# Mutating an antibody Fv against a fungal Cx9C protein

Target, mitochondrial Cx9C motif-containing protein 4 from Ophiocordyceps australis: MTKDSPRSDVDAQPPCHPRACAIQNCLVSNNYNEAKCQAAVRALYDCCDAFYERYGNDASTPSCPMASLLQLKMRQLNKQN

Starting Fv, heavy and light variable domains: VH: EVQLVESGGGLIQPGGSLRLSCAASGFTFSSYAMSWVRQAPGKGLEWVSVIYLGGPTGYADSVKGRFTISRDNSKNTLYLQMSSLRAEDTAVYYCARTRRGYLLYWGQGTMVTVSS VL: DIQMTQSPFTLSASVGDRVTITCRASQSVDLFVNWYQQKPGKAPKLLIYATDNLHSGVPSRFSGSESGTDFTLTISSLQPEDFATYYCQQSFSSPWTFGQGTKVEIK

The heavy chain meets a helix carrying target Asp49, Glu53 and Arg54, and the loop after it. The light chain lies along helical target residues Ala67, Ser68, Gln71 and Arg75. Numbering is sequential within each chain, and antibody residues are marked heavy or light.

All structures here are models, and every effect on binding is computed from them rather than measured. Each mutant is compared with the baseline, the best design so far.

## Heavy S31D

Heavy Ser31, in CDR-H1, has no steady contact with the target. Predicted binding after S31D is essentially unchanged. The aspartate only grazes target Glu53, probably too peripheral to matter. Heavy Arg99 gains a salt bridge to Glu53, but the mutation is not kept.

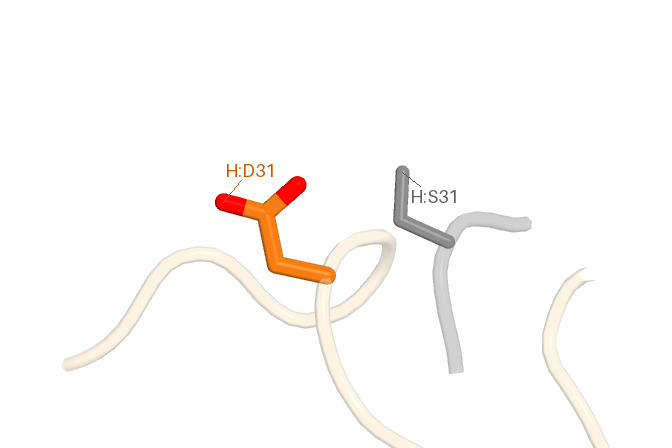
Heavy S31D, with the old side chain gray and the new one orange; target residues, blue in these close-ups, are too distant to appear here. Here and below, any dashes link polar atoms that lie close in one sampled model; the text counts only contacts that most of the models share.

## Heavy R99T and light F32S

Heavy Arg99, in CDR-H3, forms a salt bridge with target Asp49 and rests against Glu53. Light Phe32, in CDR-L1, covers target Ala67, Ser68 and Gln71. The computed consequence for complex formation is a loss. The mutant finds no reliable binding pose and is dropped. Removing either the charge or the aromatic surface could be responsible.

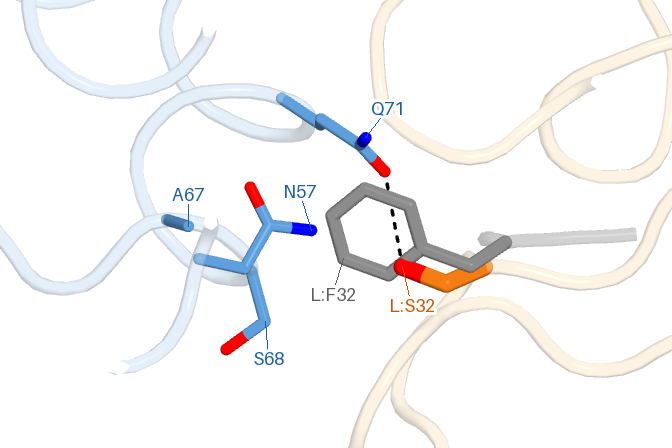
Light F32S with target Asn57, Ala67, Ser68 and Gln71.

## Light F32Y and light N53A

Light Phe32 lies against target Ala67, Ser68 and Gln71, while light Asn53, in CDR-L2, just brushes Gln71. With both mutations, the Fv is predicted to rank below the baseline. Its placement on the target is uncertain. The added hydroxyl may fit poorly, or the amide may be missed; the pair cannot separate these explanations.

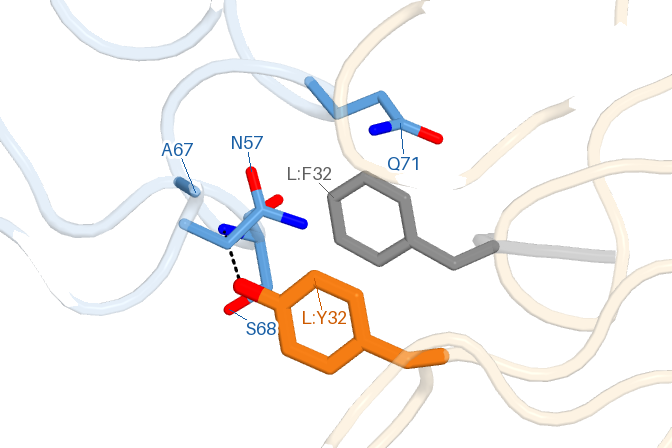
Light F32Y with target Asn57, Ala67, Ser68 and Gln71.

## Light L31T

Light Leu31, in CDR-L1, leans on target Gln71, Leu72 and Arg75. The predicted call on L31T is that it enhances binding, and this mutant becomes the baseline.

Threonine only skims target Ser68, but contacts shift elsewhere. Light Phe32 now meets target Asn57, which also gains a backbone hydrogen bond with light Ser91. Heavy Tyr52 moves from target Tyr55 and Gly56 to Glu53, and heavy Leu53 loses its backbone hydrogen bond to target Arg54. The smaller side chain may let the Fv settle differently.

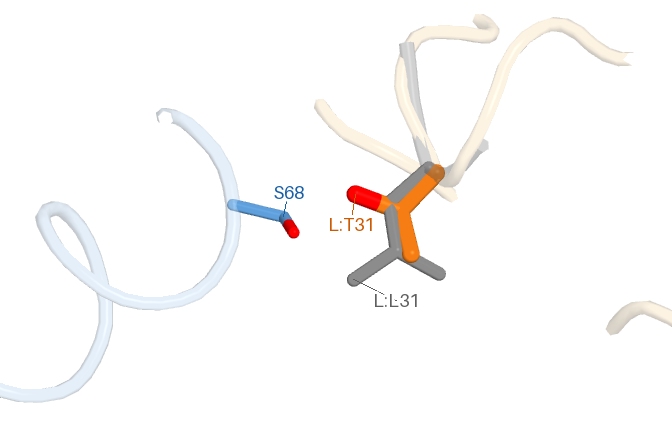
Light L31T near target Ser68, with the old binder laid onto the new pose.

## Heavy L53W

Heavy Leu53, in CDR-H2, has no steady target contact in this baseline. With tryptophan here, the modelled hold on the target is far looser. No dependable pose emerges, and leucine stays. The bulky indole may be hard to accommodate in this arrangement, though no contacts are available to show why.

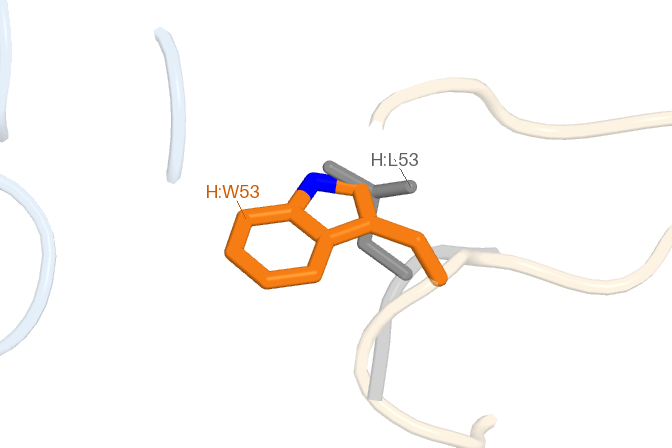
Heavy L53W laid onto the earlier design's pose, with no target residue near enough to draw.

## Heavy Y52R and light A50S

Heavy Tyr52, in CDR-H2, rests on target Glu53; light Ala50, in CDR-L2, makes no lasting contact. The pair appears beneficial to predicted binding, and both mutations enter the baseline.

Heavy Arg52 lies against target Arg54, and heavy Leu53 now reaches target Glu53. Light Ser50 hydrogen-bonds to target Gln71, while heavy Tyr102 loses its bond to that residue. The new hydroxyl and the repacked CDR-H2 are both plausible contributors, and neither can be credited alone.

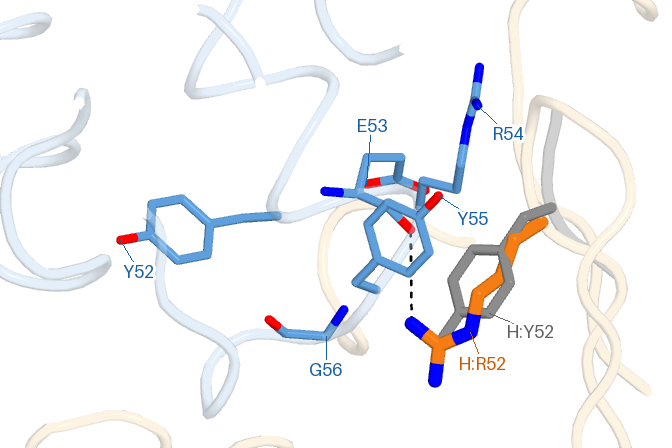
Heavy Y52R with target Tyr52, Glu53, Arg54, Tyr55 and Gly56.

## Light S91L

Light Ser91, in CDR-L3, hydrogen-bonds to target Asn57 through its backbone. Predicted binding after S91L is reduced, so serine stays. The bond survives, and the contacts do not explain the loss. Leucine may be too bulky for its surroundings.

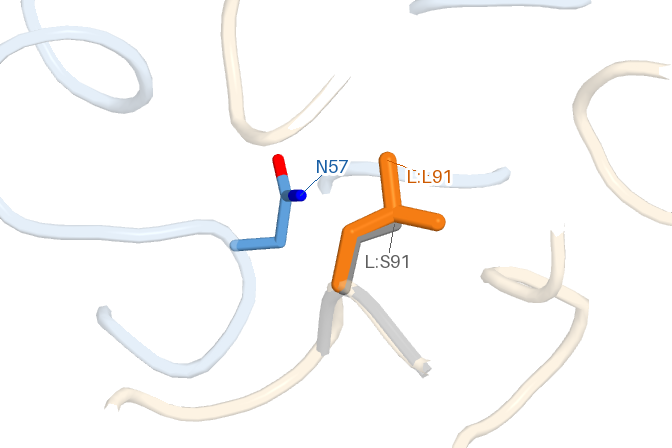
Light S91L beside target Asn57.

## Light N53E

Light Asn53 now hydrogen-bonds to target Arg75. For complex formation, N53E makes no computed difference and is not kept. Glutamate lies against Arg75 and forms a salt bridge. The cost of stripping water from the charges may offset their attraction.

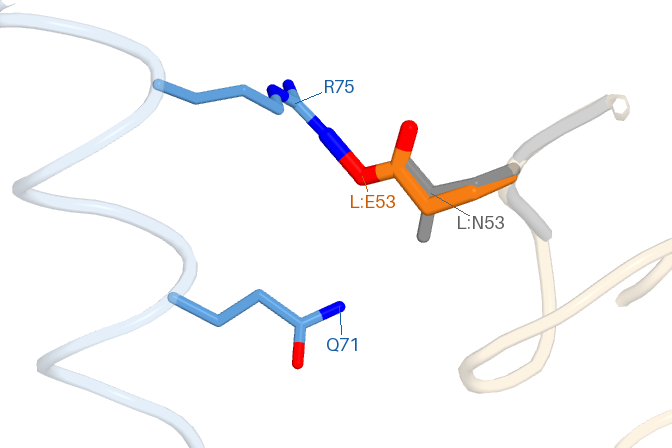
Light N53E with target Gln71 and Arg75.

## Heavy T98I

Heavy Thr98, in CDR-H3, makes only glancing contact with target Glu53. With T98I, the Fv is expected to rank alongside the baseline. Isoleucine has no steady target contact, and heavy Leu53 slips off target Glu53. Both lost contacts seem minor; threonine is retained.

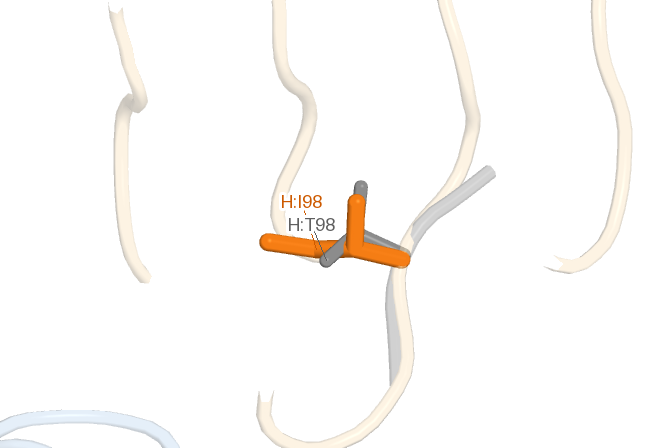
Heavy T98I, with no target residue within drawing distance.

## Heavy R52K and heavy R99K

Heavy Arg52 rests against target Arg54, and heavy Arg99 pairs with target Asp49. The prediction for the double lysine mutant is reduced binding, so both arginines stay. Each lysine keeps its predecessor's contact, although heavy Leu53 loses target Glu53. Charge alone seems insufficient: arginine's flat guanidinium, with its extra hydrogen-bond donors, may matter at one or both positions.

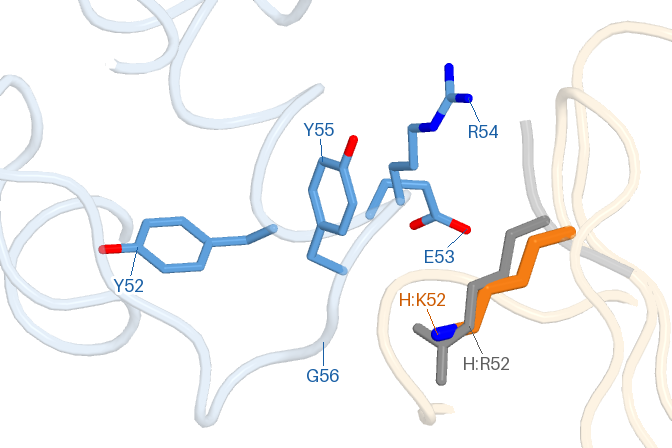
Heavy R52K with target Tyr52, Glu53, Arg54, Tyr55 and Gly56.

## Light D30G

Light Asp30, in CDR-L1, hydrogen-bonds to target Ser68. D30G loosens the modelled hold and is discarded. Glycine makes no steady contact. The missing hydrogen bond is the likely cause, perhaps along with a more flexible loop.

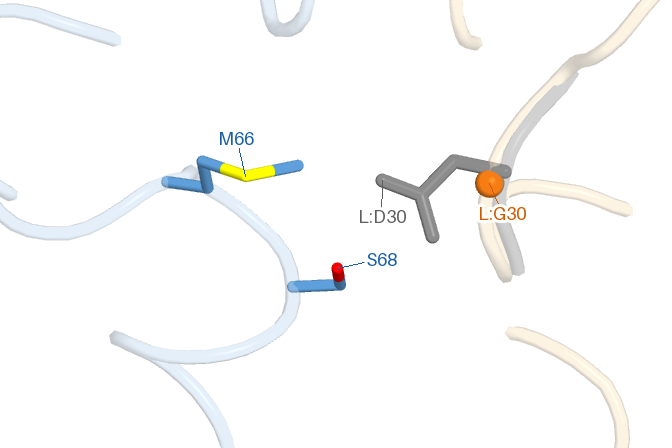
Light D30G with target Met66 and Ser68.

## Heavy R99N

Heavy Arg99 supplies a salt bridge to target Asp49. R99N appears detrimental to predicted binding, and arginine stays. The short, neutral asparagine loses the bridge and only brushes target Glu53. This isolated mutation suggests that the acidic patch favors a long, positive side chain here.

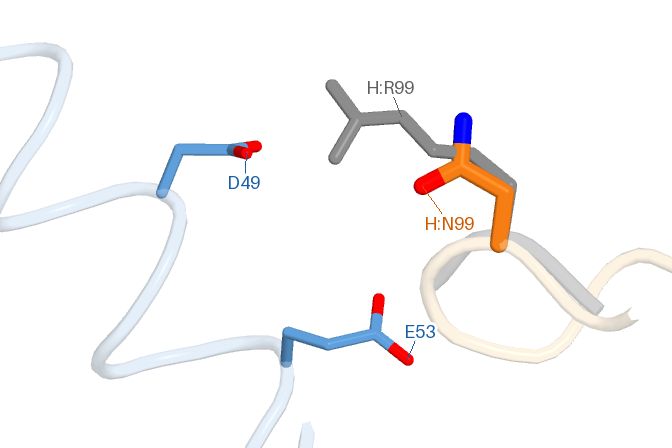
Heavy R99N with target Asp49 and Glu53.

## Heavy R100S

Heavy Arg100, in CDR-H3, forms a salt bridge with target Asp49 and lies against target Tyr52 and Glu53. It hydrogen-bonds to target Asn57 and the Ala67 backbone, while its own backbone bonds to Glu53 and Asn57. Predicted binding after R100S is about the same, and the baseline stands.

Serine keeps the bonds from its backbone and adds one to target Glu53. Light Phe32 gains contact with target Gln71, while heavy Leu53 loses target Glu53 and light Asn53 loses target Arg75. The preserved backbone bonds and new polar contact may together compensate for the arginine.

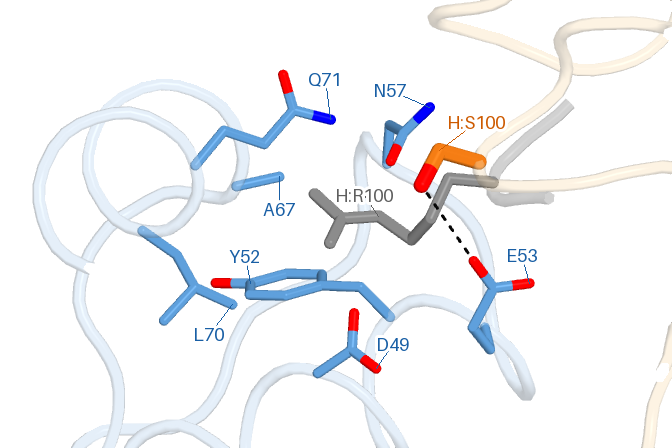
Heavy R100S with target Asp49, Tyr52, Glu53, Asn57, Ala67, Leu70 and Gln71.

## Heavy L53W on the Y52R and A50S background

Heavy Leu53 touches target Glu53 in the present baseline. This time the computed consequence of L53W is a gain, and the mutant becomes the baseline.

Tryptophan spreads across target Arg7, Val10, Ala50, Glu53 and Arg54 and hydrogen-bonds to the Ala50 backbone. Heavy Ser31 gains a backbone hydrogen bond with target Arg7. The indole suits a patch of small hydrophobic residues and the aliphatic stems of charged ones. Since the same mutation fared far worse earlier, heavy Y52R, light A50S or both probably position the loop to use it.

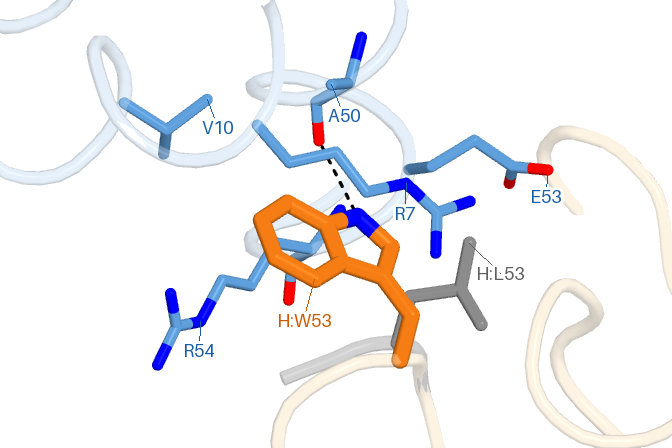
Heavy L53W with target Arg7, Val10, Ala50, Glu53 and Arg54.

## Light N53E on the L53W background

Light Asn53 still hydrogen-bonds to target Arg75. With N53E, the Fv is predicted to rank level with the baseline. Glutamate again contacts Arg75 and forms a salt bridge, apparently an even trade, so asparagine stays.

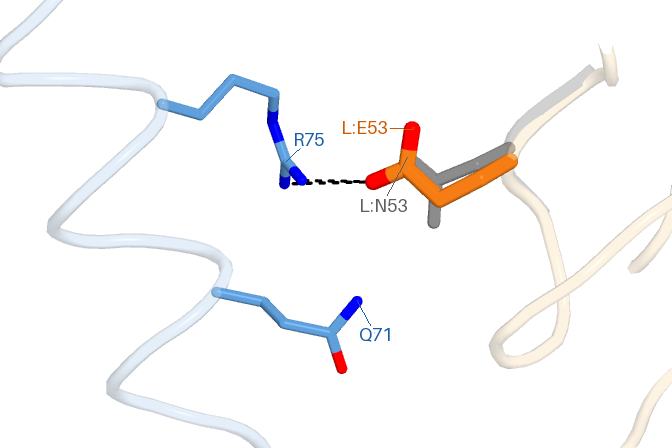
Light N53E near target Gln71 and Arg75.

## Heavy P56V and light N53E

Heavy Pro56, in CDR-H2, sits against target Arg54, and light Asn53 bonds to target Arg75. The predicted call is that this pair does little to binding, and neither mutation is kept. Valine preserves the Arg54 contact, glutamate pairs with Arg75, and heavy Arg52 adds a hydrogen bond to the target Arg54 backbone. As N53E alone is neutral, valine probably substitutes adequately for proline.

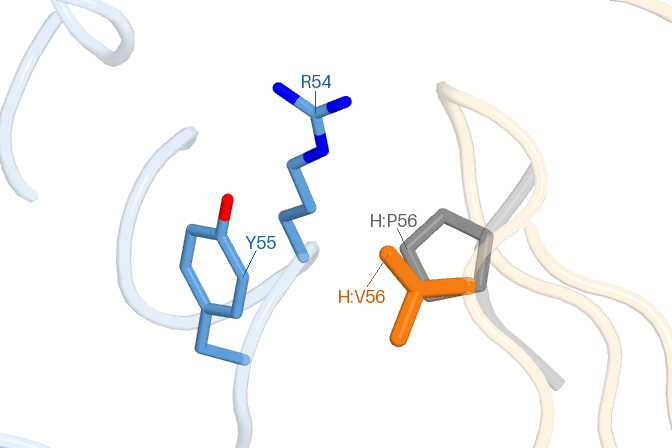
Heavy P56V with target Arg54 and Tyr55.

## Heavy A33P

Heavy Ala33, in CDR-H1, has no steady target contact. With A33P, the modelled hold is neither tighter nor looser. Proline reaches target Glu53, but a small nonpolar contact with a charged residue probably adds little. Alanine stays.

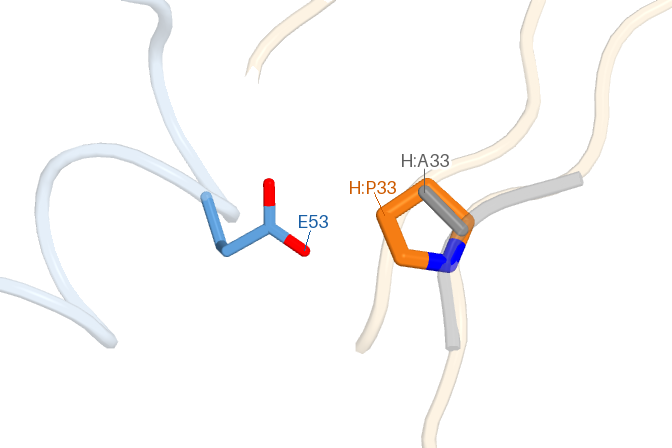
Heavy A33P beside target Glu53.

## Heavy R100I

Heavy Arg100 retains its network with target Asp49, Tyr52, Glu53, Asn57 and Ala67. R100I appears detrimental to predicted binding and is dropped. Isoleucine keeps the backbone bonds to Glu53 and Asn57 and presses against target Gln71, which loses its hydrogen bond to light Ser50. Since serine is tolerated at heavy position 100, the likely problem is branched, nonpolar bulk in a polar site.

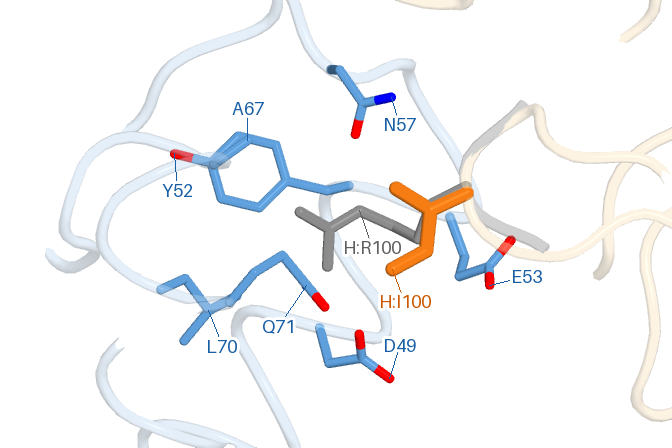
Heavy R100I with target Asp49, Tyr52, Glu53, Asn57, Ala67, Leu70 and Gln71.

## What this target wants from a binder

The best design carries heavy Y52R and L53W with light L31T and A50S. It is predicted to bind far better than the starting Fv, and its interface is modelled with confidence.

Final Fv: VH: EVQLVESGGGLIQPGGSLRLSCAASGFTFSSYAMSWVRQAPGKGLEWVSVIRWGGPTGYADSVKGRFTISRDNSKNTLYLQMSSLRAEDTAVYYCARTRRGYLLYWGQGTMVTVSS VL: DIQMTQSPFTLSASVGDRVTITCRASQSVDTFVNWYQQKPGKAPKLLIYSTDNLHSGVPSRFSGSESGTDFTLTISSLQPEDFATYYCQQSFSSPWTFGQGTKVEIK

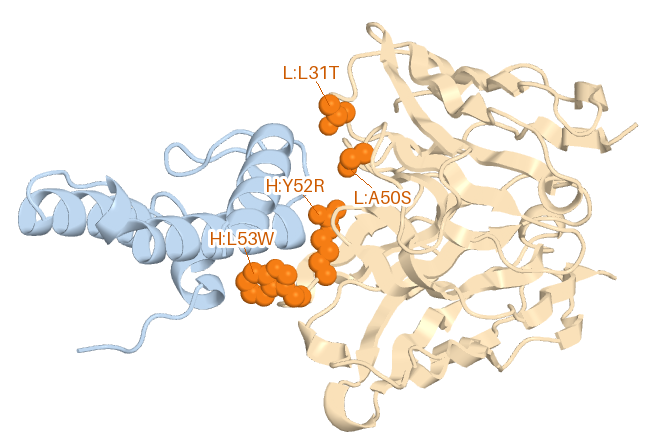
The final complex, with the target pale blue, the binder pale orange and side chains that differ from the start as orange spheres.

On the heavy chain, the predictions favor tryptophan at 53, covering the patch around target Val10 and Ala50, but only in the background containing heavy Arg52 and light Ser50. They favor arginine at heavy 99, where it pairs with target Asp49 and Glu53. Heavy 100 anchors to target Glu53 and Asn57 through its backbone and accepts either arginine or a small polar serine.

On the light chain, they favor threonine over leucine at 31, Asp30 bonding to target Ser68, and a small serine at 91 beside target Asn57. Light Ser50 bonds to target Gln71, and light 53 serves target Arg75 equally well as asparagine or glutamate. Light Phe32 covers target Asn57, Ala67 and Ser68 and seems worth keeping, though it was never mutated alone. Light Phe92 and Ser93 also reach target Asp58 but are untested.

The predictions disfavor larger or more hydrophobic replacements such as leucine at light 91 and isoleucine at heavy 100, along with glycine at light 30, asparagine at heavy 99, and lysines at heavy 52 and 99 together. An extra salt bridge does not by itself improve predicted binding, and a mutation's value can reverse when the residues around it change.